Substitutions in a nanobody directed at a winged helix-turn-helix regulator

A surface that mixes aromatic and aliphatic side chains with amides and charges of both signs poses a chemical problem: a binder must cover the nonpolar groups without leaving polar ones buried and unpaired. The surface here is formed by helices and adjoining loops of a winged helix-turn-helix transcriptional regulator from Weissella koreensis, and the binder is a nanobody (VHH). All structures and effects on binding are computed predictions, presumably reasonable but not measured.

Target sequence, possibly one domain of the protein: MMLNDIGGKIKAASLLTDREFTRRVENKKLSATQLRFLKFIVLNRDNNLTTKQIERASLQGHATVSGVLRRLIRDGYTIESVNIHDRREKFIEPTEKGIQLVVANDKYLEIIDTMMLKDVSEDELDLLNRILDKIVTNLSSQI

Starting nanobody: QVQLQESGGGLVQPGGSLRLSCAASGTIFSYNLMGWYRQAPGKERELVASIWFDFLYIYAESVEGRFTISRDNVKNTLYLQMNSLKPEDTAMYYCRDQETDSWGQGTQVTVSS

The two are predicted to dock like this:
């Protein structure tokens, strides 16, 4: 039987990833989580993305997602518009400022991935991906 | 460079099912934001489904509940399971890596009685 704290290791890796991102983008106003949401919005900008879709698609809690979206709007990275045909539905789109922020910072995520995977073989990475996919599936299937 | 190749299209009766596959090759990263798009004759290309990682999913309203996007990270293959097909689903279906803006050649789906 293997002694492990897989949840603790995953948490530690996540926190260190965020710390390394923050260190590289010093004095930026967005966290790694906020930048990932902005990137998602940018990459779907031509797809009539709604705030409801983002809230449903995210593993984050509703309050967390709403807070991120509010911050992105406040800081001028995204804008909302009301669906004229269903006023409870809001479309969300990036601004040019938001698009430029994603472009300027996207490579830091690649740099961090490279650091994280140092001395990790392709076979190890493939196995790790499969294991993480199973973990996510197991935890996501809880209703 | 990412190369994408769709397969699995064809002619099917209304109410039928098809499973589209998109094989990725080259230097594709398995966590890229991937999507299925479709274009019917005389219409603009539209998003059908999008997946980021294995758990962040978006579906067009017209296909929600009938279509399921998934991927196999070992095979570098994106799937679209299409159930309860309707004539309105007739279109050329395209696989896209949304991060690199790379497109496949498309696969035709025709739903007719």
């Amino acid at each position: 039987m293997m002694l492990n704290d897989i949840g603790g290791k995953i948490k530690a890796a996540s926190l260190l990833t965020d710390r390394e991102f923050t260190r590289r983008v010093e004095n930026k106003k967005l966290s790694a989580t906020q930048l990932r949401f902005l990137k998602f919005i940018v990459l779907n900008r031509d797809n009539n993305l709604t705030t409801k879709q983002i809230e449903r698609a995210s593993l984050q809690g509703h309050a967390t997602v709403s807070g991120v979206l509010r911050r992105l709007i406040r800081d001028g990275y995204t804008i909302e518009s009301v669906n004229i045909h269903d006023r409870r539905e809001k479309f969300i789109e990036p601004t040019e400022k938001g698009i430029q922020l994603v472009v300027a910072n996207d490579k830091y995520l690649e740099i961090i991935d490279t650091m994280m995977l140092k001395d990790v073989s392709e076979d190890e990475l493939d196995l790790l991906n499969r294991i993480l996919d199973k973990i996510v599936t197991n935890l996501s299937s809880q209703i | 460079q990412v190369q994408l190749q769709e397969s699995g299209g064809g002619l099917v009766q209304p109410g039928g099912s098809l499973r589209l596959s998109c094989a990725a090759s080259g230097t594709i990263f398995s966590y890229n934001l991937m999507g299925w798009y479709r274009q019917a004759p005389g219409k603009e290309r539209e998003l059908v489904a999008s997946i980021w990682f294995d758990f962040l999913y978006i579906y067009a309203e017209s296909v929600e509940g009938r279509f399921t996007i998934s991927r196999d990270n070992v095979k570098n293959t994106l799937y679209l399971q299409m159930n309860s097909l309707k004539p309105e689903d007739t279109a050329m279906y395209y696989c896209r890596d949304q991060e690199t803006d790379s497109w496949g050649q498309g696969t035709q789906v025709t739903v007719s009685s």

Numbering is sequential along each chain and follows no antibody scheme. Each variant is compared with the parent sequence, meaning the best design so far.

In the starting model, binder Leu33, Trp52, Leu56 and Ile58 surround target Phe40. In CDR3, binder Gln98 hydrogen-bonds to target Asn44 and the Leu43 backbone, while binder Glu99 forms a salt bridge with target Lys39. From the framework, binder Tyr37 hydrogen-bonds to target Asn47, and binder Glu64 pairs with target Arg56.

With F29E/F55H, the binder likely ranks below the parent sequence, which is retained. In the parent, binder Phe29 in CDR1 has no stable target contact, whereas Phe55 in CDR2 rests against target Leu59. The variant cannot be placed reliably on the target. A more polar histidine may suit that leucine poorly, but the new glutamate could also contribute.

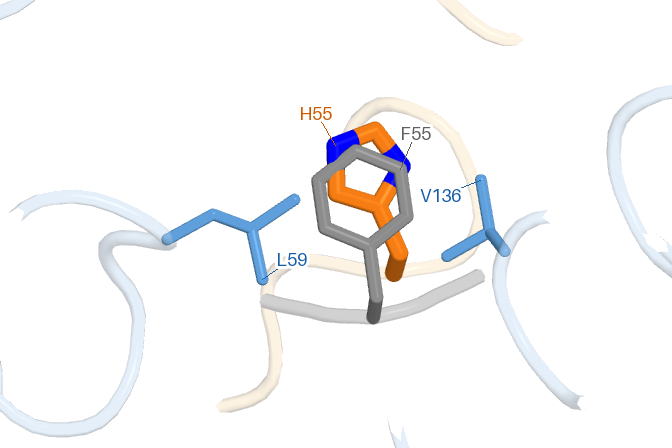
F55H near target Leu59 and Val136, with the old side chain in gray, the new one in orange and target residues in blue. In every panel, a dashed line is a polar contact in that particular model; the discussion ignores those that don't recur across predictions.

The predicted consequence of D54S/I58D/Y59E for complex formation is a loss, and the parent sequence stands. Within CDR2, binder Asp54 originally lies near the like-charged target Asp133, Ile58 contacts target Phe40, and Tyr59 grazes target Gln53. No dependable binding mode emerges for the variant. Any relief from removing Asp54 may be outweighed by putting a carboxylate against a phenyl ring, although the substitutions are not separated.

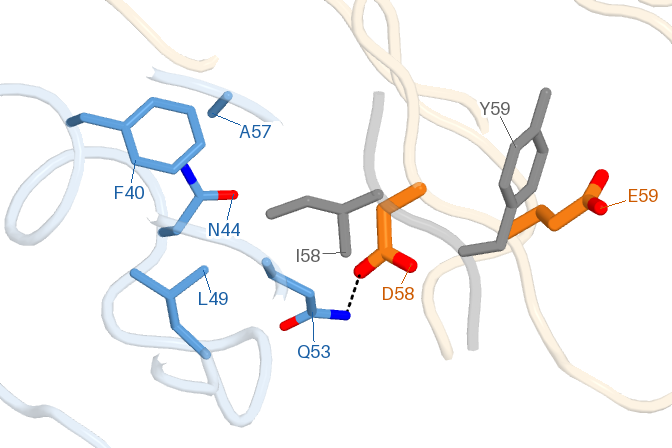
I58D/Y59E with target Phe40, Asn44, Leu49, Gln53 and Ala57.

Of the parent sequence and the E99D variant, neither is predicted to be the better binder, so Glu99 stays. The shorter acid keeps the salt bridge to target Lys39, but gives up contact with target Leu43 and sits near the negatively charged target Asp106. Binder Trp52 gains contact with target Leu109. The retained charge pair may matter more than side-chain length.

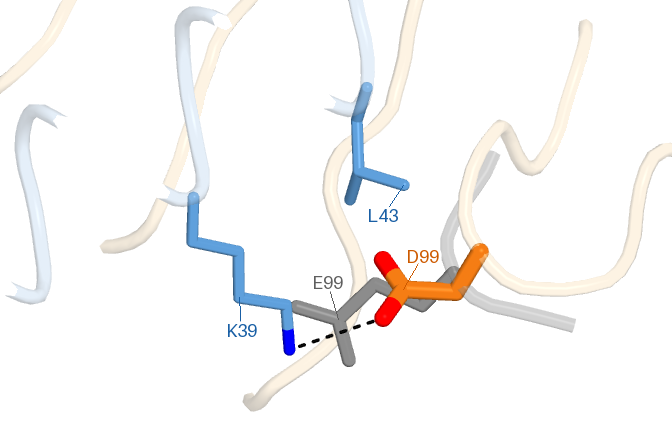
E99D with target Lys39 and Leu43.

Y57W is predicted to be affinity-enhancing, and the variant becomes the parent sequence. Binder Tyr57 in CDR2 only brushes target Ala57. The tryptophan lies against target Leu59, and its backbone hydrogen-bonds to that of target Ala57. Binder Phe55 also gains contact with target Arg36, and binder Ile58 with target Gln53. The larger ring plausibly helps seat CDR2 along this edge of the site.

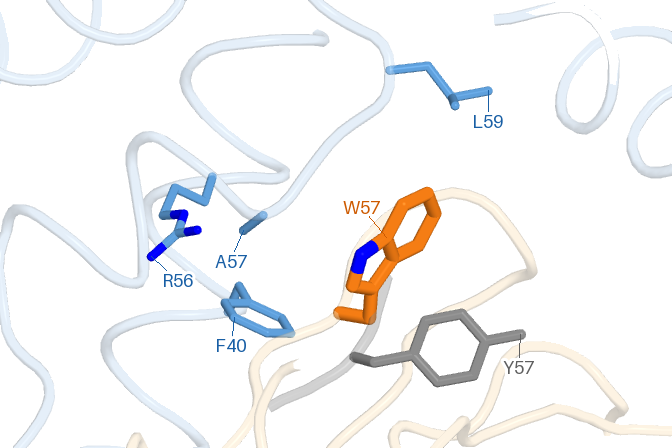
Y57W with target Phe40, Arg56, Ala57 and Leu59.

For Y31S/L33V, the expected affinity is improved, and both CDR1 substitutions are carried forward. Binder Tyr31 is in marginal contact with target Glu110 and Asp113, and serine has no lasting partner. Val33 covers target Phe40 and Leu43, as leucine did.

The gains appear in CDR2. Binder Ser50 hydrogen-bonds to target Asn44, the binder Phe55 backbone pairs with that of target Leu59, and binder Trp57 settles against target Ala57. Smaller CDR1 side chains may allow a closer fit, but neither substitution can be credited alone.

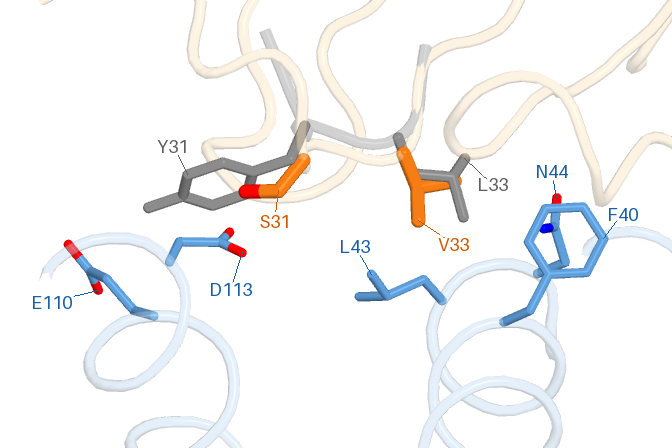
L33V/Y31S with target Phe40, Leu43, Asn44, Glu110 and Asp113.

With W57K, the binder likely ranks alongside the parent sequence, and Trp57 is kept. Lysine preserves the backbone hydrogen bond to target Ala57 but loses the ring's packing against target Ala57, Ser58 and Leu59. Binder Phe55 loses its backbone bond to target Leu59, while binder Leu56 picks up target Ala57. Tryptophan and lysine share a backbone bond that tyrosine lacked, suggesting that main-chain placement matters more here than ring size.

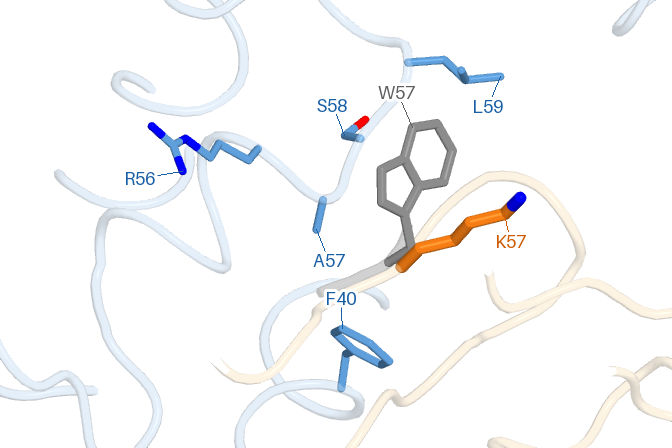
W57K with target Phe40, Arg56, Ala57, Ser58 and Leu59.

The modelled effect of W52L/F55Y/L56F on complex formation is a gain, and this CDR2 variant is the new parent sequence. Binder Leu52 keeps the tryptophan's contacts with target Arg36 and Phe40, though not Lys39. Tyr55 stays against target Leu59, losing the backbone bond to it and the contact with target Arg36. Position 56 moves from target Phe37 and Phe40 to Arg36, Phe37 and Ser58.

Elsewhere, the binder Ser31 backbone hydrogen-bonds to target Lys39, binder Phe53 reaches target Arg36, and binder Trp57 no longer packs against target Ala57. Shifting aromatic bulk from position 52 to 56 may fit the helix better, though the result belongs to the whole set.

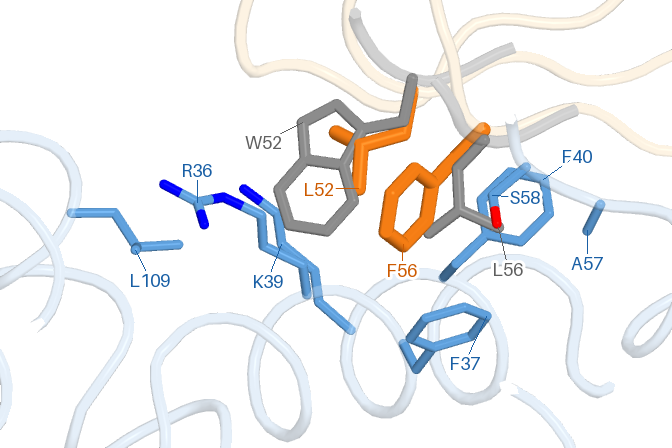
L56F/W52L with target Arg36, Phe37, Lys39, Phe40 and Ser58.

Between F53G/Q98L and the parent sequence, the prediction favors neither, and the parent is unchanged. Glycine removes binder Phe53's contact with target Arg36. Leu98 replaces the glutamine's hydrogen bonds with packing against target Leu43 and Asn44, and the bond from binder Ser31 to target Lys39 disappears. Binder Tyr55, Phe56 and Trp57 gain contacts with target Arg36, Phe40 and Ala57, respectively, which may offset these losses.

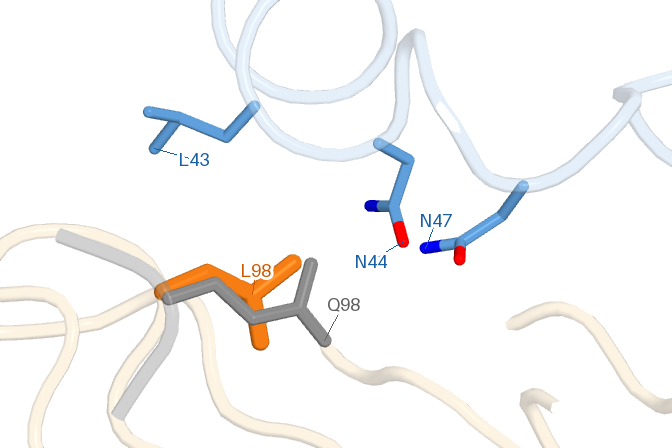
Q98L with target Leu43, Asn44 and Asn47.

F56W/I58K/Q98F is predicted to be strongly affinity-reducing and is not adopted. In the parent sequence, binder Phe56 contacts target Arg36, Phe37 and Ser58, binder Ile58 contacts target Phe40 and Gln53, and binder Gln98 hydrogen-bonds to target Leu43 and Asn44. The variant yields no trustworthy complex. Crowding by larger rings and a charge beside target Phe40 are both possible causes.

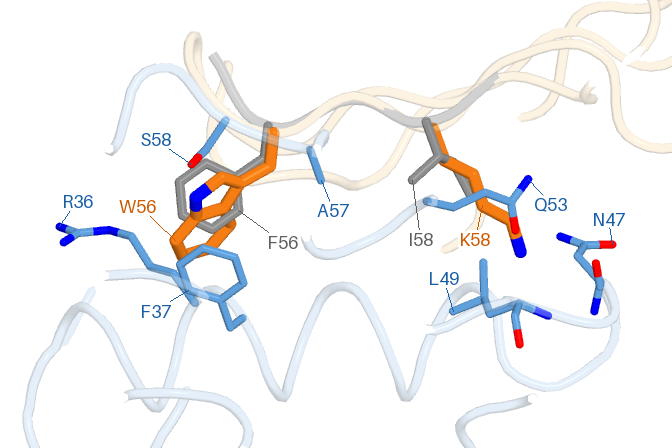
F56W/I58K laid onto the parent's pose, with target Arg36, Phe37, Asn47, Leu49, Gln53, Ala57 and Ser58.

For F29S, the computed affinity is essentially unaltered, and the parent sequence remains. Neither phenylalanine nor serine at this binder position makes a persistent target contact. The ring therefore seems dispensable, which casts some suspicion on F55H in the earlier F29E/F55H pair without clearing the glutamate.

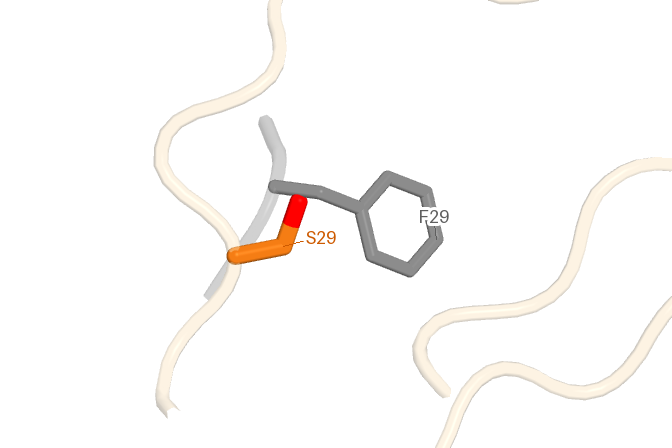
F29S, with no target residue close enough to be drawn.

With I58V/E99D, the binder likely ranks level with the parent sequence, and neither substitution is kept. Binder Val58 contacts target Phe40 and Gln53 just as isoleucine does. Either acid at binder position 99 pairs with target Lys39 and lies near target Asp106. Framework Val74 of the binder gains contact with target Asn129. Both positions appear to tolerate shortening when their chemistry is preserved.

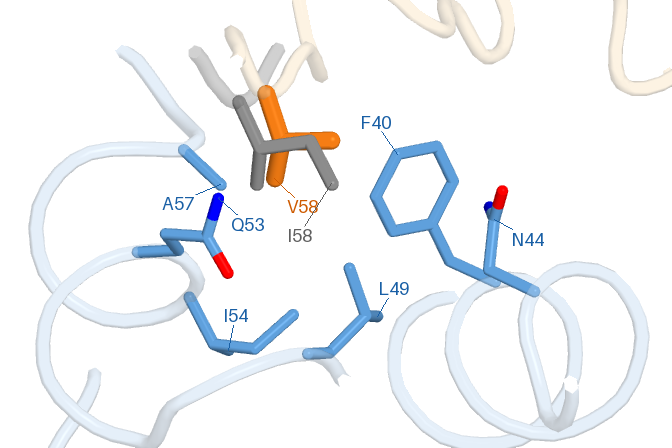
I58V with target Phe40, Asn44, Leu49, Gln53, Ile54 and Ala57.

N32A/Q98L makes no appreciable difference to predicted complex formation, so the parent sequence continues. Binder position 32 in CDR1 has no regular partner before or after, and Leu98 again trades hydrogen bonds for packing against target Leu43 and Asn44. Binder Phe56 shifts from target Arg36 and Ser58 toward Phe40, Ile54 and Ala57, and the bond from binder Ser31 to target Lys39 is lost. Nonpolar contact seems an adequate replacement for the amide at position 98.

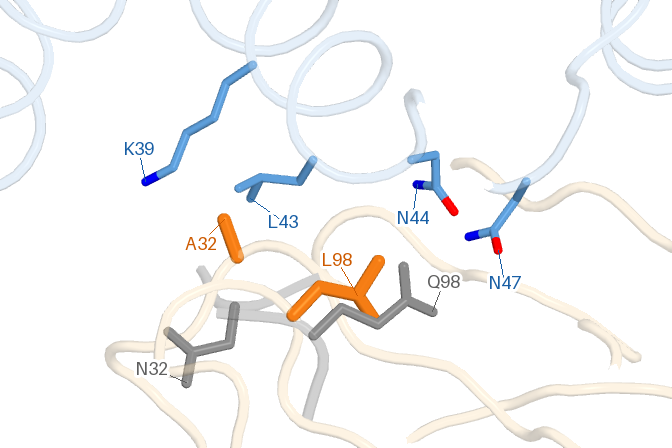
Q98L/N32A with target Lys39, Leu43, Asn44 and Asn47.

Of the parent sequence and N32A alone, neither is expected to bind better, and Asn32 is retained. The alanine just reaches target Lys39, and binder Glu99 now packs against that lysine, while binder Ser31 loses its bond to it. Binder Phe56 exchanges target Arg36 for Phe40 and Ala57. This rearrangement thus does not require Q98L and carries no evident net cost.

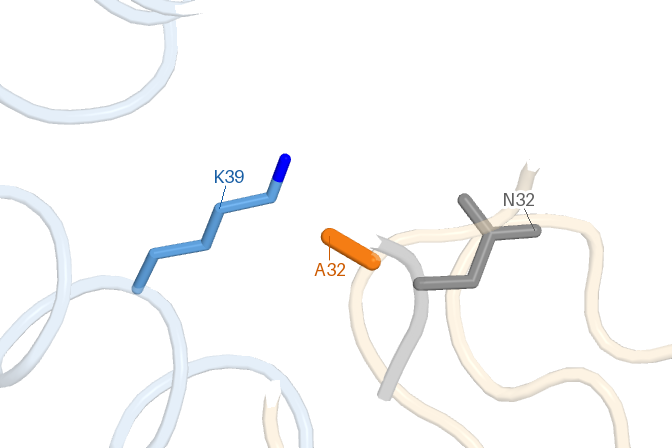
N32A with target Lys39.

F53L/Y55W is predicted to be affinity-neutral and is not carried forward. Binder Leu53 keeps only a trace of the phenylalanine's contact with target Arg36. Trp55 replaces the tyrosine's packing against target Leu59 with backbone-mediated hydrogen bonds to target Ser58 and Leu59. The changes may cancel, or both may simply be minor.

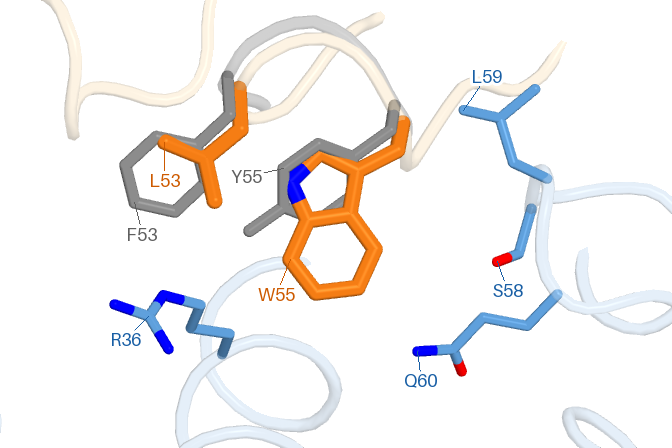
Y55W/F53L with target Arg36, Ser58, Leu59 and Gln60.

For S50D, the predicted affinity is severely compromised, and Ser50 stays. This binder serine, at the start of CDR2, lies against target Phe40 and hydrogen-bonds to target Asn44. With aspartate, no credible complex is obtained. A carboxylate is costly to strip of water, and neither neighbor offers a compensating charge.

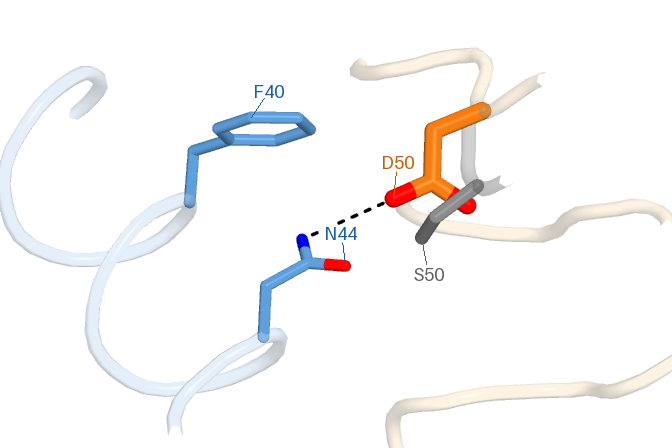
S50D with target Phe40 and Asn44.

With S50K, the binder likely ranks far below the parent sequence, which again stands. Lysine replaces the small hydroxyl beside target Phe40 and Asn44, and the variant has no well-defined placement. Since charges of both signs are disfavored, the position probably needs a neutral residue, a small one, or both.

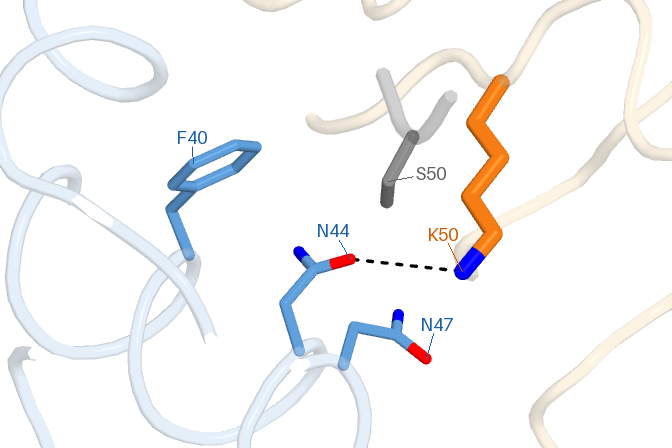
S50K with target Phe40, Asn44 and Asn47.

The computed consequence of Y55G/F56Y for complex formation is a loss, leaving the parent sequence in place. Binder Gly55 gives up the tyrosine's packing against target Leu59 and only skims target Ala57. Binder Tyr56 keeps target Phe37 but loses Arg36 and Ser58. CDR2 appears to cover less of the site, although the missing ring and the added hydroxyl cannot be weighed separately.

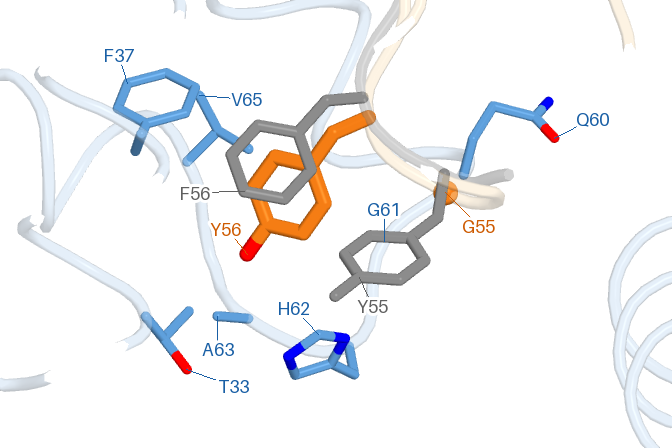
F56Y/Y55G with target Thr33, Phe37, Gln60, Gly61, His62, Ala63 and Val65.

The best design overall carries Y31S/L33V/W52L/F55Y/L56F/Y57W. It is predicted to bind far better than the starting nanobody, with moderate confidence in the modelled interface.

Final sequence: QVQLQESGGGLVQPGGSLRLSCAASGTIFSSNVMGWYRQAPGKERELVASILFDYFWIYAESVEGRFTISRDNVKNTLYLQMNSLKPEDTAMYYCRDQETDSWGQGTQVTVSS

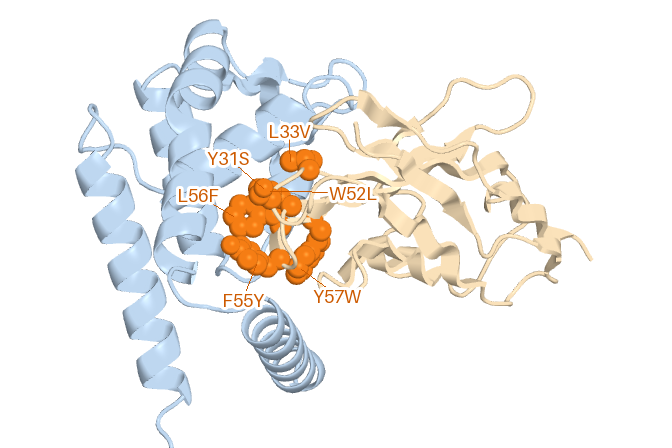
The whole final complex, with the target in pale blue, the binder in pale orange and side chains that differ from the start as orange spheres.

The predictions favor a compact, uncharged surface over target Phe40, supplied by binder Val33, Ser50, Leu52 and isoleucine or valine at 58. Ser50, which also bonds to target Asn44, has the clearest evidence of sensitivity. Toward target Arg36, Phe37 and Leu59, they favor phenylalanine at binder position 56 and a sizeable aromatic at 55, though both inferences rest on combined substitutions. Binder position 57 fares best with a backbone hydrogen bond to target Ala57, made by tryptophan or lysine.

Around this core, the modelled interface retains an acid at binder position 99 for target Lys39, binder Glu64 for target Arg56 and binder Tyr37 for target Asn47, though the last two pairings are untested. Binder position 98 accepts glutamine or leucine, and positions 29, 32 and 53 tolerate smaller neutral residues. Above all, the predictions argue against either charge at position 50. Less certainly, they disfavor charge at 58, histidine or glycine at 55, and rings larger than phenylalanine at 56.